Our starting design was an antibody Fv, modelled against a DUF2188 domain-containing protein from Saccharopolyspora, with its heavy chain making most of the contacts.

The target: MSVLHVVPAERIGDGWKVVGADAAERRVPCQADAVEDACLELRYEGGEVVIHDLRGRVRDKRTVRPG

The starting design: VH: QVQLQESGPGLVKPSETLSLTCTVSGGSSIRSLLEVGWIRQPPGKGLEWIGSINMVLYTDYNPSLKSRVTISVDTSKNQFSLKMNSMTAADTAVYYCARDHLERIPGSLFGVNVWIDYWGQGTLVTVSS VL: QSALTQPPSVSGAPGQRVAISCTGSSANIGAGNAAHWYQQLPRTAPKLLIYGNNKRASGVPDRFSGSQSGTSASLVITGLQPEDEADYFCQSEDDSTDSTVFGTGTKVTVL

Structure prediction before any mutation:
Amino acid sequence: MSVLHVVPAERIGDGWKVVGADAAERRVPCQADAVEDACLELRYEGGEVVIHDLRGRVRDKRTVRPG
Amino acid sequence: QVQLQESGPGLVKPSETLSLTCTVSGGSSIRSLLEVGWIRQPPGKGLEWIGSINMVLYTDYNPSLKSRVTISVDTSKNQFSLKMNSMTAADTAVYYCARDHLERIPGSLFGVNVWIDYWGQGTLVTVSS
Amino acid sequence: QSALTQPPSVSGAPGQRVAISCTGSSANIGAGNAAHWYQQLPRTAPKLLIYGNNKRASGVPDRFSGSQSGTSASLVITGLQPEDEADYFCQSEDDSTDSTVFGTGTKVTVL
């Protein structure tokens, strides 16, 4: 099962990024867009998107069904 | 320069709710601070973290206080607030508002260091009948 | 809450070196979460002294230094001066409780 993480950028306050075993890192300005990108990346194989807050703590998870 | 100033009652009766406000000034918008919070210190004792709230509205609370604490932000007034229910004599303390600095731990996928770079002046809250 | 353990007090004569330990666990300092230090002069708010284990805040003299090893951190004051008489607190993040934790505090007395 693929797992992607939405985390703050390296300089906190400068956006959000999607990280995972198979995902290329890219930075986007808002968390909601990062979550949408992660869900879109999993649209075929399915998996889980783990959403972290600014402190790096897990706050939410989204299940993506294989499509 | 970021300045933080607490305001609220200095005296609270047992079982009542404490309500404190921190006003952000010195030219900074509260939106730009990223994360703010509250810390308290009983007289002659150590520091106790109460909780924090960030610009995406996630809150973190001290587990021992979580059931009776709410932290909120009013961006239009450049203020954030602490509400603490069911006050007892053990809650008598100086209450500080604070601004958190957050920095990614180098080489960590998820780790973030957090420290307080700005403190308010503090306000004494006494719980007494 | 979990606290980081500090000695209640340390003392030294002017010019001497004092060290303050901050003992944590594998859930905080030992997890790679940095230690930070605050100085609290009598009847004042704390102020940031050291962050990121070993970086001095703006305006802090170089006689203050910090370090970390294993699950513990240390604050060292060299060339102790009368104005260094204060309470000192360490702080880190605790991964087991998802919280900010402070040390128990150390009173530094200048003899």

Numbering runs sequentially along each chain. The Fv sat around the target loop from D53 to R57. Heavy E35, heavy D100 and light E93 formed salt bridges with target R55, while heavy D60, light E93 and light D98 paired with target R57. From CDR-H3, heavy L102 reached target I12, L54 and R55, and heavy F110 lay across the neighbouring strands.

All structures and binding effects here came from computation, with nothing measured. Each step was compared with the best design up to then, the parent sequence.

## Step 1: heavy D60

Applied to this binder, heavy D60->W was predicted to be highly detrimental. This CDR-H2 aspartate had bridged target R57 and R59, despite the like charge of target D53 nearby. The tryptophan could not be placed reliably, but trading a small acid for a bulky neutral ring presumably forfeited both salt bridges. The aspartate stayed.

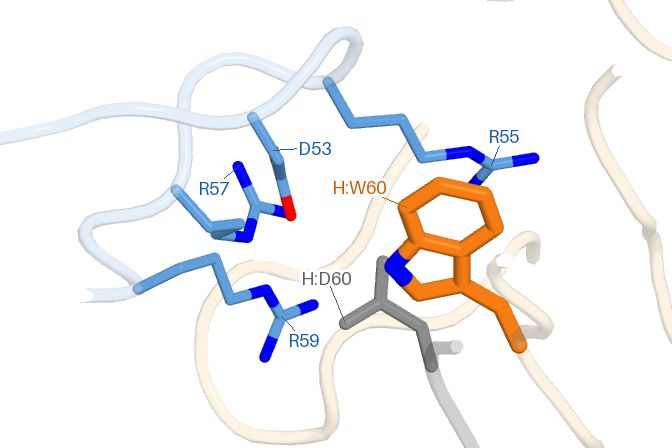
Heavy D60->W, with the old side chain in gray, the new one in orange, and target D53, R55, R57 and R59 in blue. These views use one predicted model apiece and draw its polar contacts as dashes; a bond that most other predictions lack is treated as absent in the text.

## Step 2: heavy L102

Carrying heavy L102->W, the Fv was probably a far weaker binder than the parent sequence. The leucine had rested against target I12, L54 and R55. No dependable structure emerged for the variant, so we could only suspect that an indole was too large for that space. The substitution was dropped.

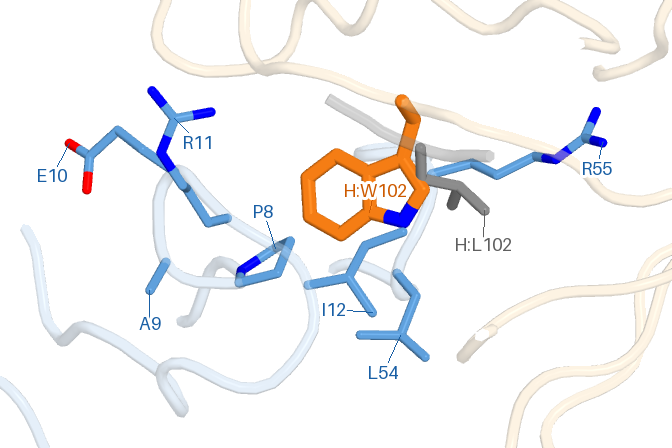
Heavy L102->W beside target P8 to I12, L54 and R55.

## Step 3: heavy V112

Adding heavy V112->I was expected to make binding weaker. In CDR-H3, the valine had touched target I12 and R55, whereas the isoleucine's placement was uncertain. Perhaps even one extra carbon crowded the groups gathered around that arginine. Valine was retained.

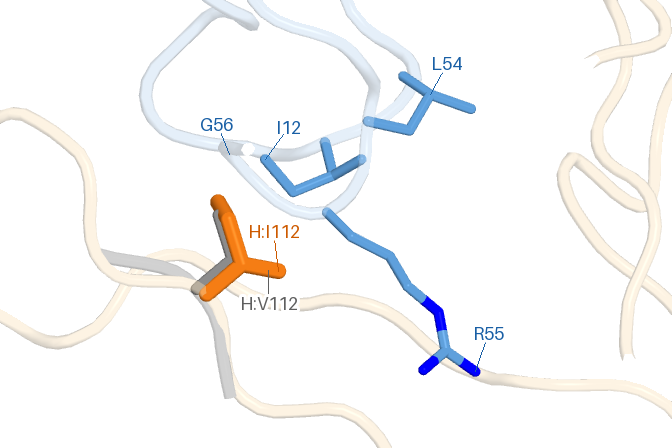
Heavy V112->I near target I12, L54, R55 and G56.

## Step 4: heavy V56

With heavy V56->N engineered in, the target was predicted to find the Fv a tighter partner. The CDR-H2 valine had leaned on target W16; the asparagine only grazed target W16, Q31 and L54, and heavy L102 lost its contact with target R55. Those contacts did not explain the gain, though a polar amide may have suited a partly exposed position. This variant became the parent sequence.

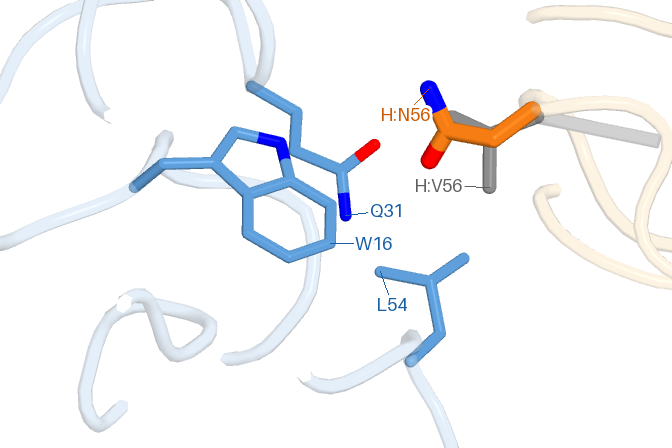
Heavy V56->N with target W16, Q31 and L54.

## Step 5: heavy Y58

The computed affinity conferred by heavy Y58->W roughly equalled that of the parent sequence. Both rings lay against target D53 and R59, suggesting that tyrosine already supplied the aromatic surface this CDR-H2 position could use. The tyrosine remained.

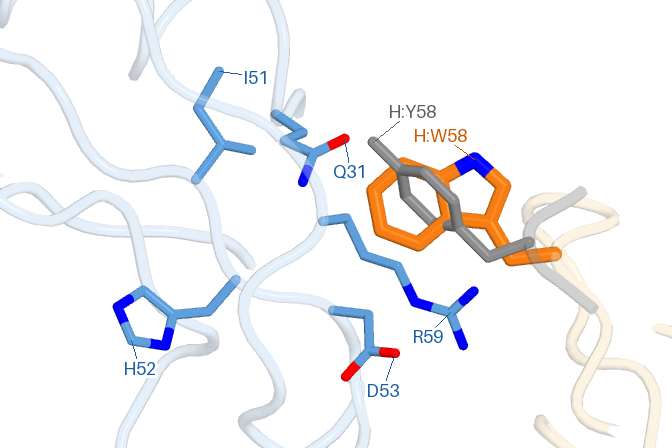
Heavy Y58->W among target Q31, D53 and R59.

## Step 6: heavy E35

Once heavy E35->T was introduced, the Fv was predicted to bind much more loosely. The CDR-H1 glutamate had both pressed against target R55 and paired with its charge. The variant gave no trustworthy arrangement, but a short, neutral side chain branched close to the backbone may have fitted poorly here. It was set aside.

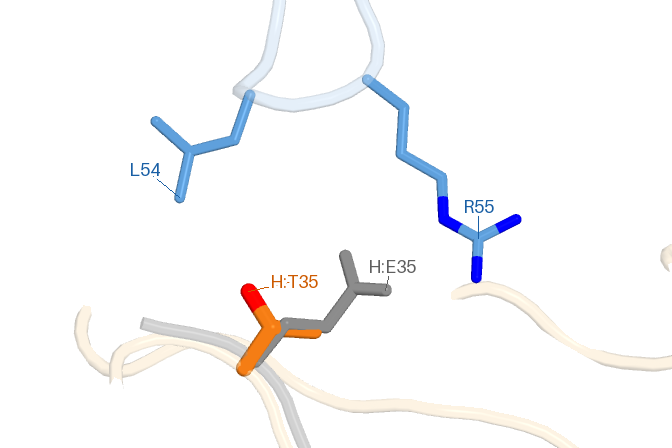
Heavy E35->T, laid onto the earlier design's pose, with target L54 and R55.

## Step 7: heavy Y58 and F110

Applied together, heavy Y58->F/F110->N were predicted to be detrimental to binding. Heavy F58 still met target R59 but no longer D53. Heavy F110 had covered target H5, V7 and H52, whereas asparagine merely brushed target H52, R55 and G56.

Elsewhere, heavy L102 and R104 gained contacts, but heavy L34 left target G13 and heavy T59 lost its backbone hydrogen bond to target R59. Uncovering the strands was a plausible cost, although this step could not separate the two substitutions. Neither was kept.

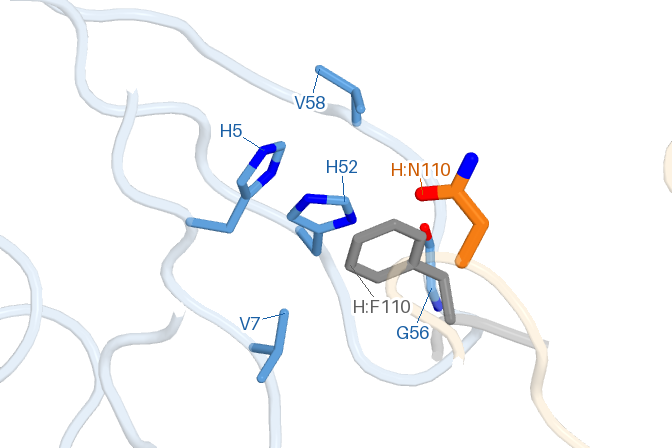
Heavy F110->N with target H5, V7, H52 and G56.

## Step 8: heavy N54

Carrying heavy N54->E, the Fv was probably a stronger binder than the parent sequence. The CDR-H2 asparagine had simply rested on target L54. Glutamate kept that contact, added one with target D53 and hydrogen-bonded to the backbone of target L54, while heavy L34 lost touch with target I12. Notice that this put one acid near another; the longer reach and the hydrogen bond apparently outweighed the repulsion. The substitution was carried forward.

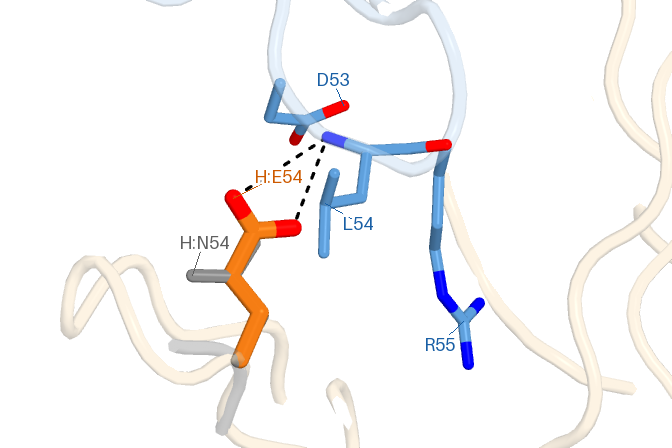
Heavy N54->E beside target D53, L54 and R55.

## Step 9: heavy L102

Adding heavy L102->I was expected to make little difference to binding. Isoleucine met target I12 and L54 just as leucine had. Some surrounding contacts shifted, including the loss of a hydrogen bond from heavy S52 to target R55, but an aliphatic group of the same size seemed acceptable. Leucine stayed.

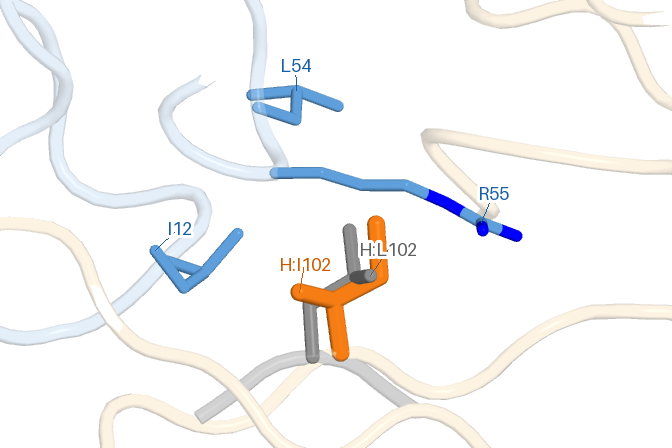
Heavy L102->I with target I12, L54 and R55.

## Step 10: heavy F110

With heavy F110->K built in, the target was predicted to find the Fv a looser partner. The ring's contacts with target H5, V7 and H52 gave way to glancing ones with target R55 and G56. Hydrogen bonds from heavy S52 and R104 also went, despite some gains elsewhere. A flexible cation was probably a poor replacement for a flat hydrophobic face, especially near the target's arginines. Phenylalanine was retained.

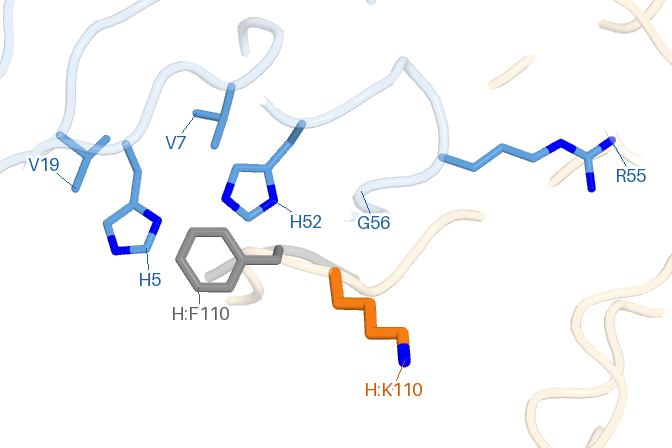
Heavy F110->K near target H5, V7, H52, R55 and G56.

## Step 11: heavy E35

The modelled affinity with heavy E35->N about matched that of the parent sequence. Asparagine gave up the salt bridge and scarcely reached target R55, so the contacts did not account for this tolerance. Lost charge alone was therefore a doubtful explanation for threonine's result: shape may have mattered, as may the heavy E54 acquired in between. The parent sequence stood.

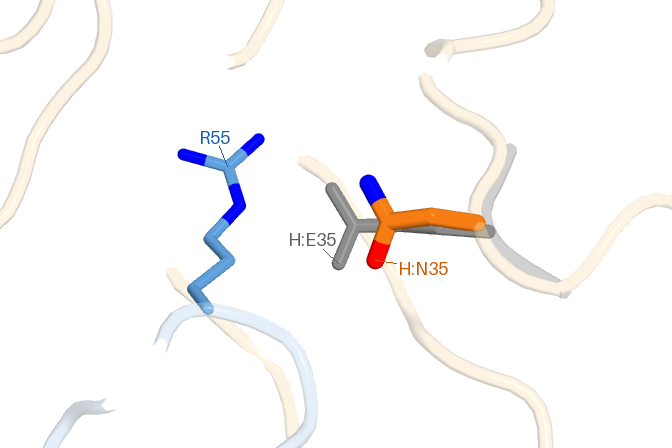
Heavy E35->N beside target R55.

## Step 12: heavy E35 and M55

Once heavy E35->D/M55->S were introduced, the Fv was predicted to bind more tightly. Aspartate preserved the salt bridge to target R55 without glutamate's packing. In CDR-H2, the methionine had made no consistent target contact, while serine lightly touched target L54, which heavy L34 now met as well. The smaller side chains may have let the loops settle around the target, but neither could be credited alone. Both entered the parent sequence.

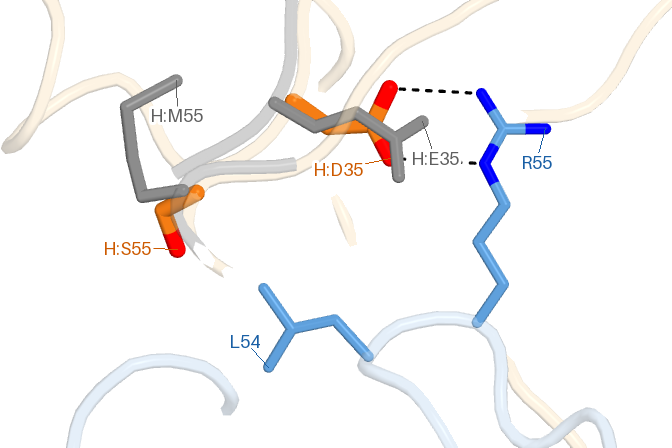
Heavy E35->D/M55->S with target L54 and R55.

## Step 13: heavy E103

Applied to this binder, heavy E103->A was predicted to be neutral. Glutamate and alanine each only skimmed target I12, so this CDR-H3 side chain seemed to contribute little to the interface. The substitution was not taken up.

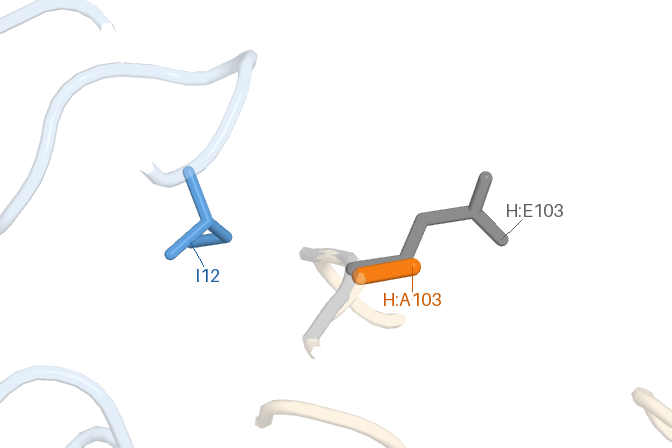
Heavy E103->A near target I12.

## Step 14: light T100

Carrying light T100->S, the Fv probably bound much like the parent sequence. The CDR-L3 threonine had hydrogen-bonded to target R55; serine, despite keeping a hydroxyl, hardly touched it. The arginine's other partners may have made that bond dispensable. Threonine remained.

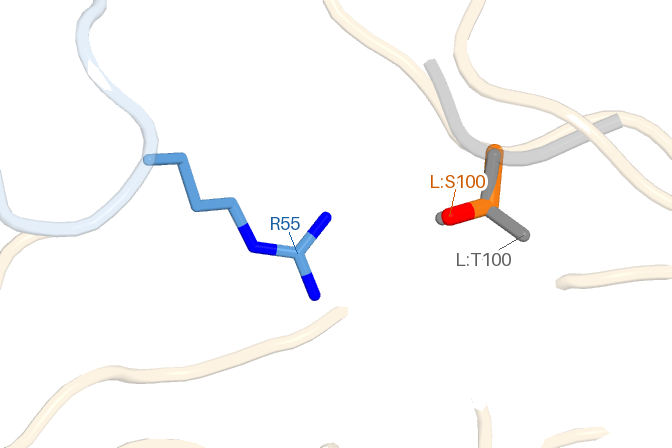
Light T100->S beside target R55.

## Step 15: heavy D60 and L102

Adding heavy D60->E/L102->F was expected to make binding far weaker. Glutamate kept the salt bridge to target R59 and stayed close to target D53, but lost the bridge to target R57. Phenylalanine met target I12 and L54 as leucine had, while heavy H101 gained contact with target I12 and heavy L34 came away from target G13 and L54. A displaced charge, added bulk or both could have been responsible. The pair was discarded.

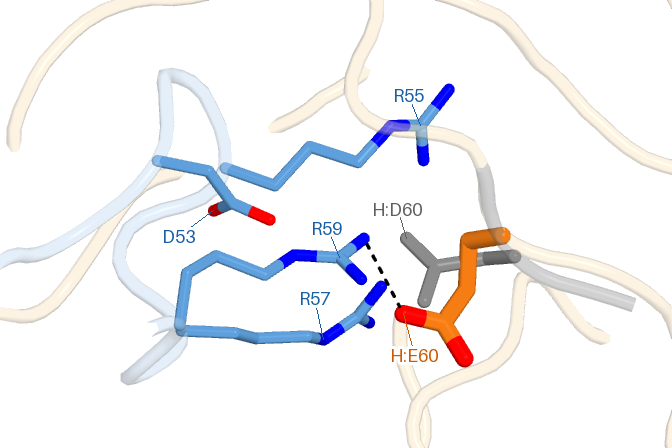
Heavy D60->E among target D53, R55, R57 and R59.

## Step 16: heavy L34

With heavy L34->N engineered in, the Fv was modelled as a looser partner for the target. The CDR-H1 leucine had lain against target G13 and L54, spanning two loops. Asparagine met target I12 instead, and heavy L102 regained contact with target R55. A polar amide was presumably less suited to covering this nonpolar surface, and leucine stayed.

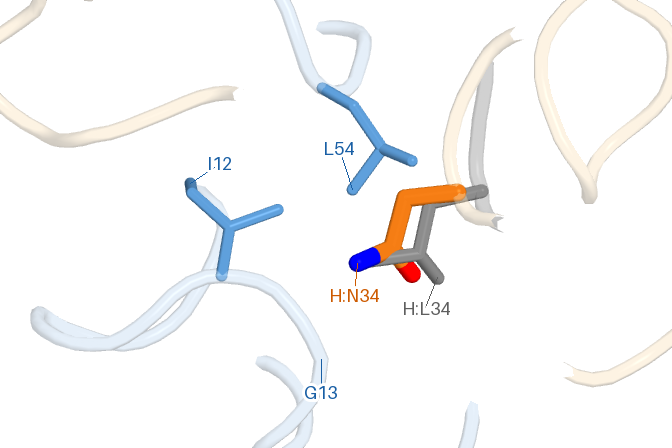
Heavy L34->N with target I12, G13 and L54.

## Step 17: light D98

The predicted affinity conferred by light D98->E was about level with that of the parent sequence. This CDR-L3 residue kept its packing and backbone hydrogen bond with target R57 but lost the salt bridge. Other acids near that arginine may have been enough. Aspartate was retained.

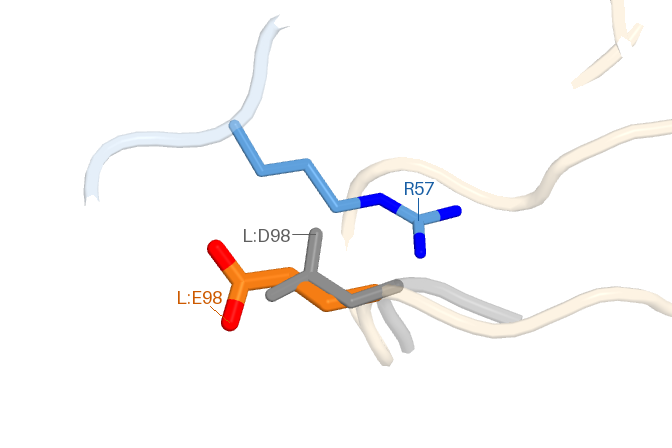
Light D98->E beside target R57.

## Step 18: heavy S55

Once heavy S55->G was introduced, the Fv was expected to bind more loosely. Serine's faint contact with target L54 disappeared, and heavy L102 picked up target R55. Such small changes hardly explained the loss; glycine may have made CDR-H2 too flexible. Serine stayed.

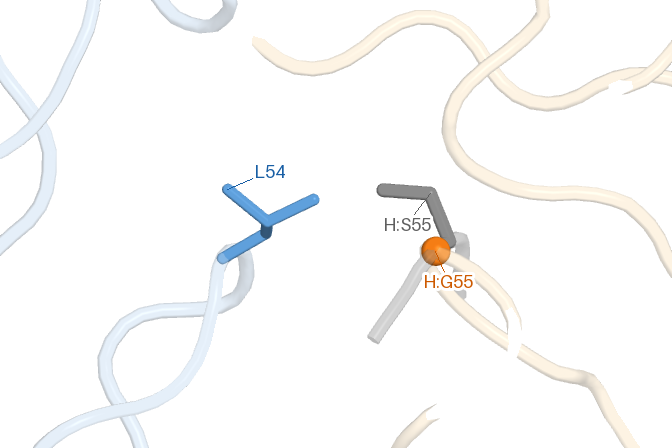
Heavy S55->G near target L54.

## The design and its target

The best design was the one from step 12, carrying heavy E35->D/N54->E/M55->S/V56->N. It was predicted to bind far better than the starting design, with moderate confidence in the modelled interface.

Its sequence: VH: QVQLQESGPGLVKPSETLSLTCTVSGGSSIRSLLDVGWIRQPPGKGLEWIGSIESNLYTDYNPSLKSRVTISVDTSKNQFSLKMNSMTAADTAVYYCARDHLERIPGSLFGVNVWIDYWGQGTLVTVSS VL: QSALTQPPSVSGAPGQRVAISCTGSSANIGAGNAAHWYQQLPRTAPKLLIYGNNKRASGVPDRFSGSQSGTSASLVITGLQPEDEADYFCQSEDDSTDSTVFGTGTKVTVL

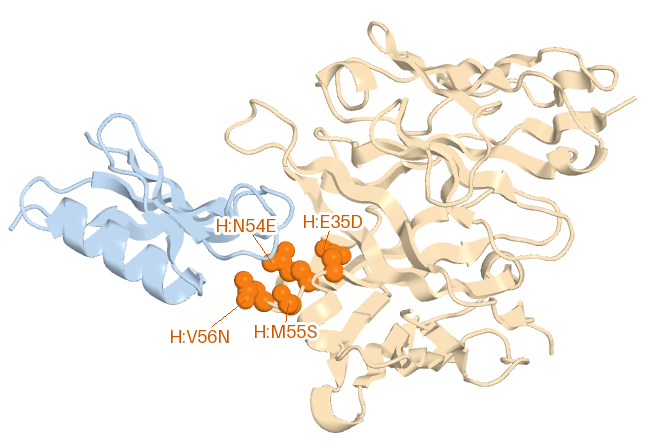
The whole final complex, with the target in pale blue, the binder in pale orange and the side chains that differ from the start as orange spheres.

So what did this target want? The predictions favored acids around its arginines: heavy D35, heavy D100 and light E93 at target R55, the light-chain acids E93 and D98 at target R57, and a short aspartate at heavy 60 spanning target R57 and R59. Not every polar link seemed essential, since asparagine at heavy 35, glutamate at light 98 and serine at light 100 were tolerated. In CDR-H2, they favored a glutamate at heavy 54 reaching the target's backbone, followed by small polar residues at heavy 55 and 56, with the caveat that heavy S55 arrived together with D35.

Around that charged centre, they favored nonpolar side chains of fitting size: leucine at heavy 34, leucine or isoleucine at heavy 102, valine at heavy 112 and phenylalanine over the strands at heavy 110, with tyrosine or tryptophan serving at heavy 58. They argued against tryptophan at heavy 60 or 102, extra bulk at heavy 112, threonine at heavy 35, glycine at heavy 55, and polar or charged replacements for heavy L34 and F110.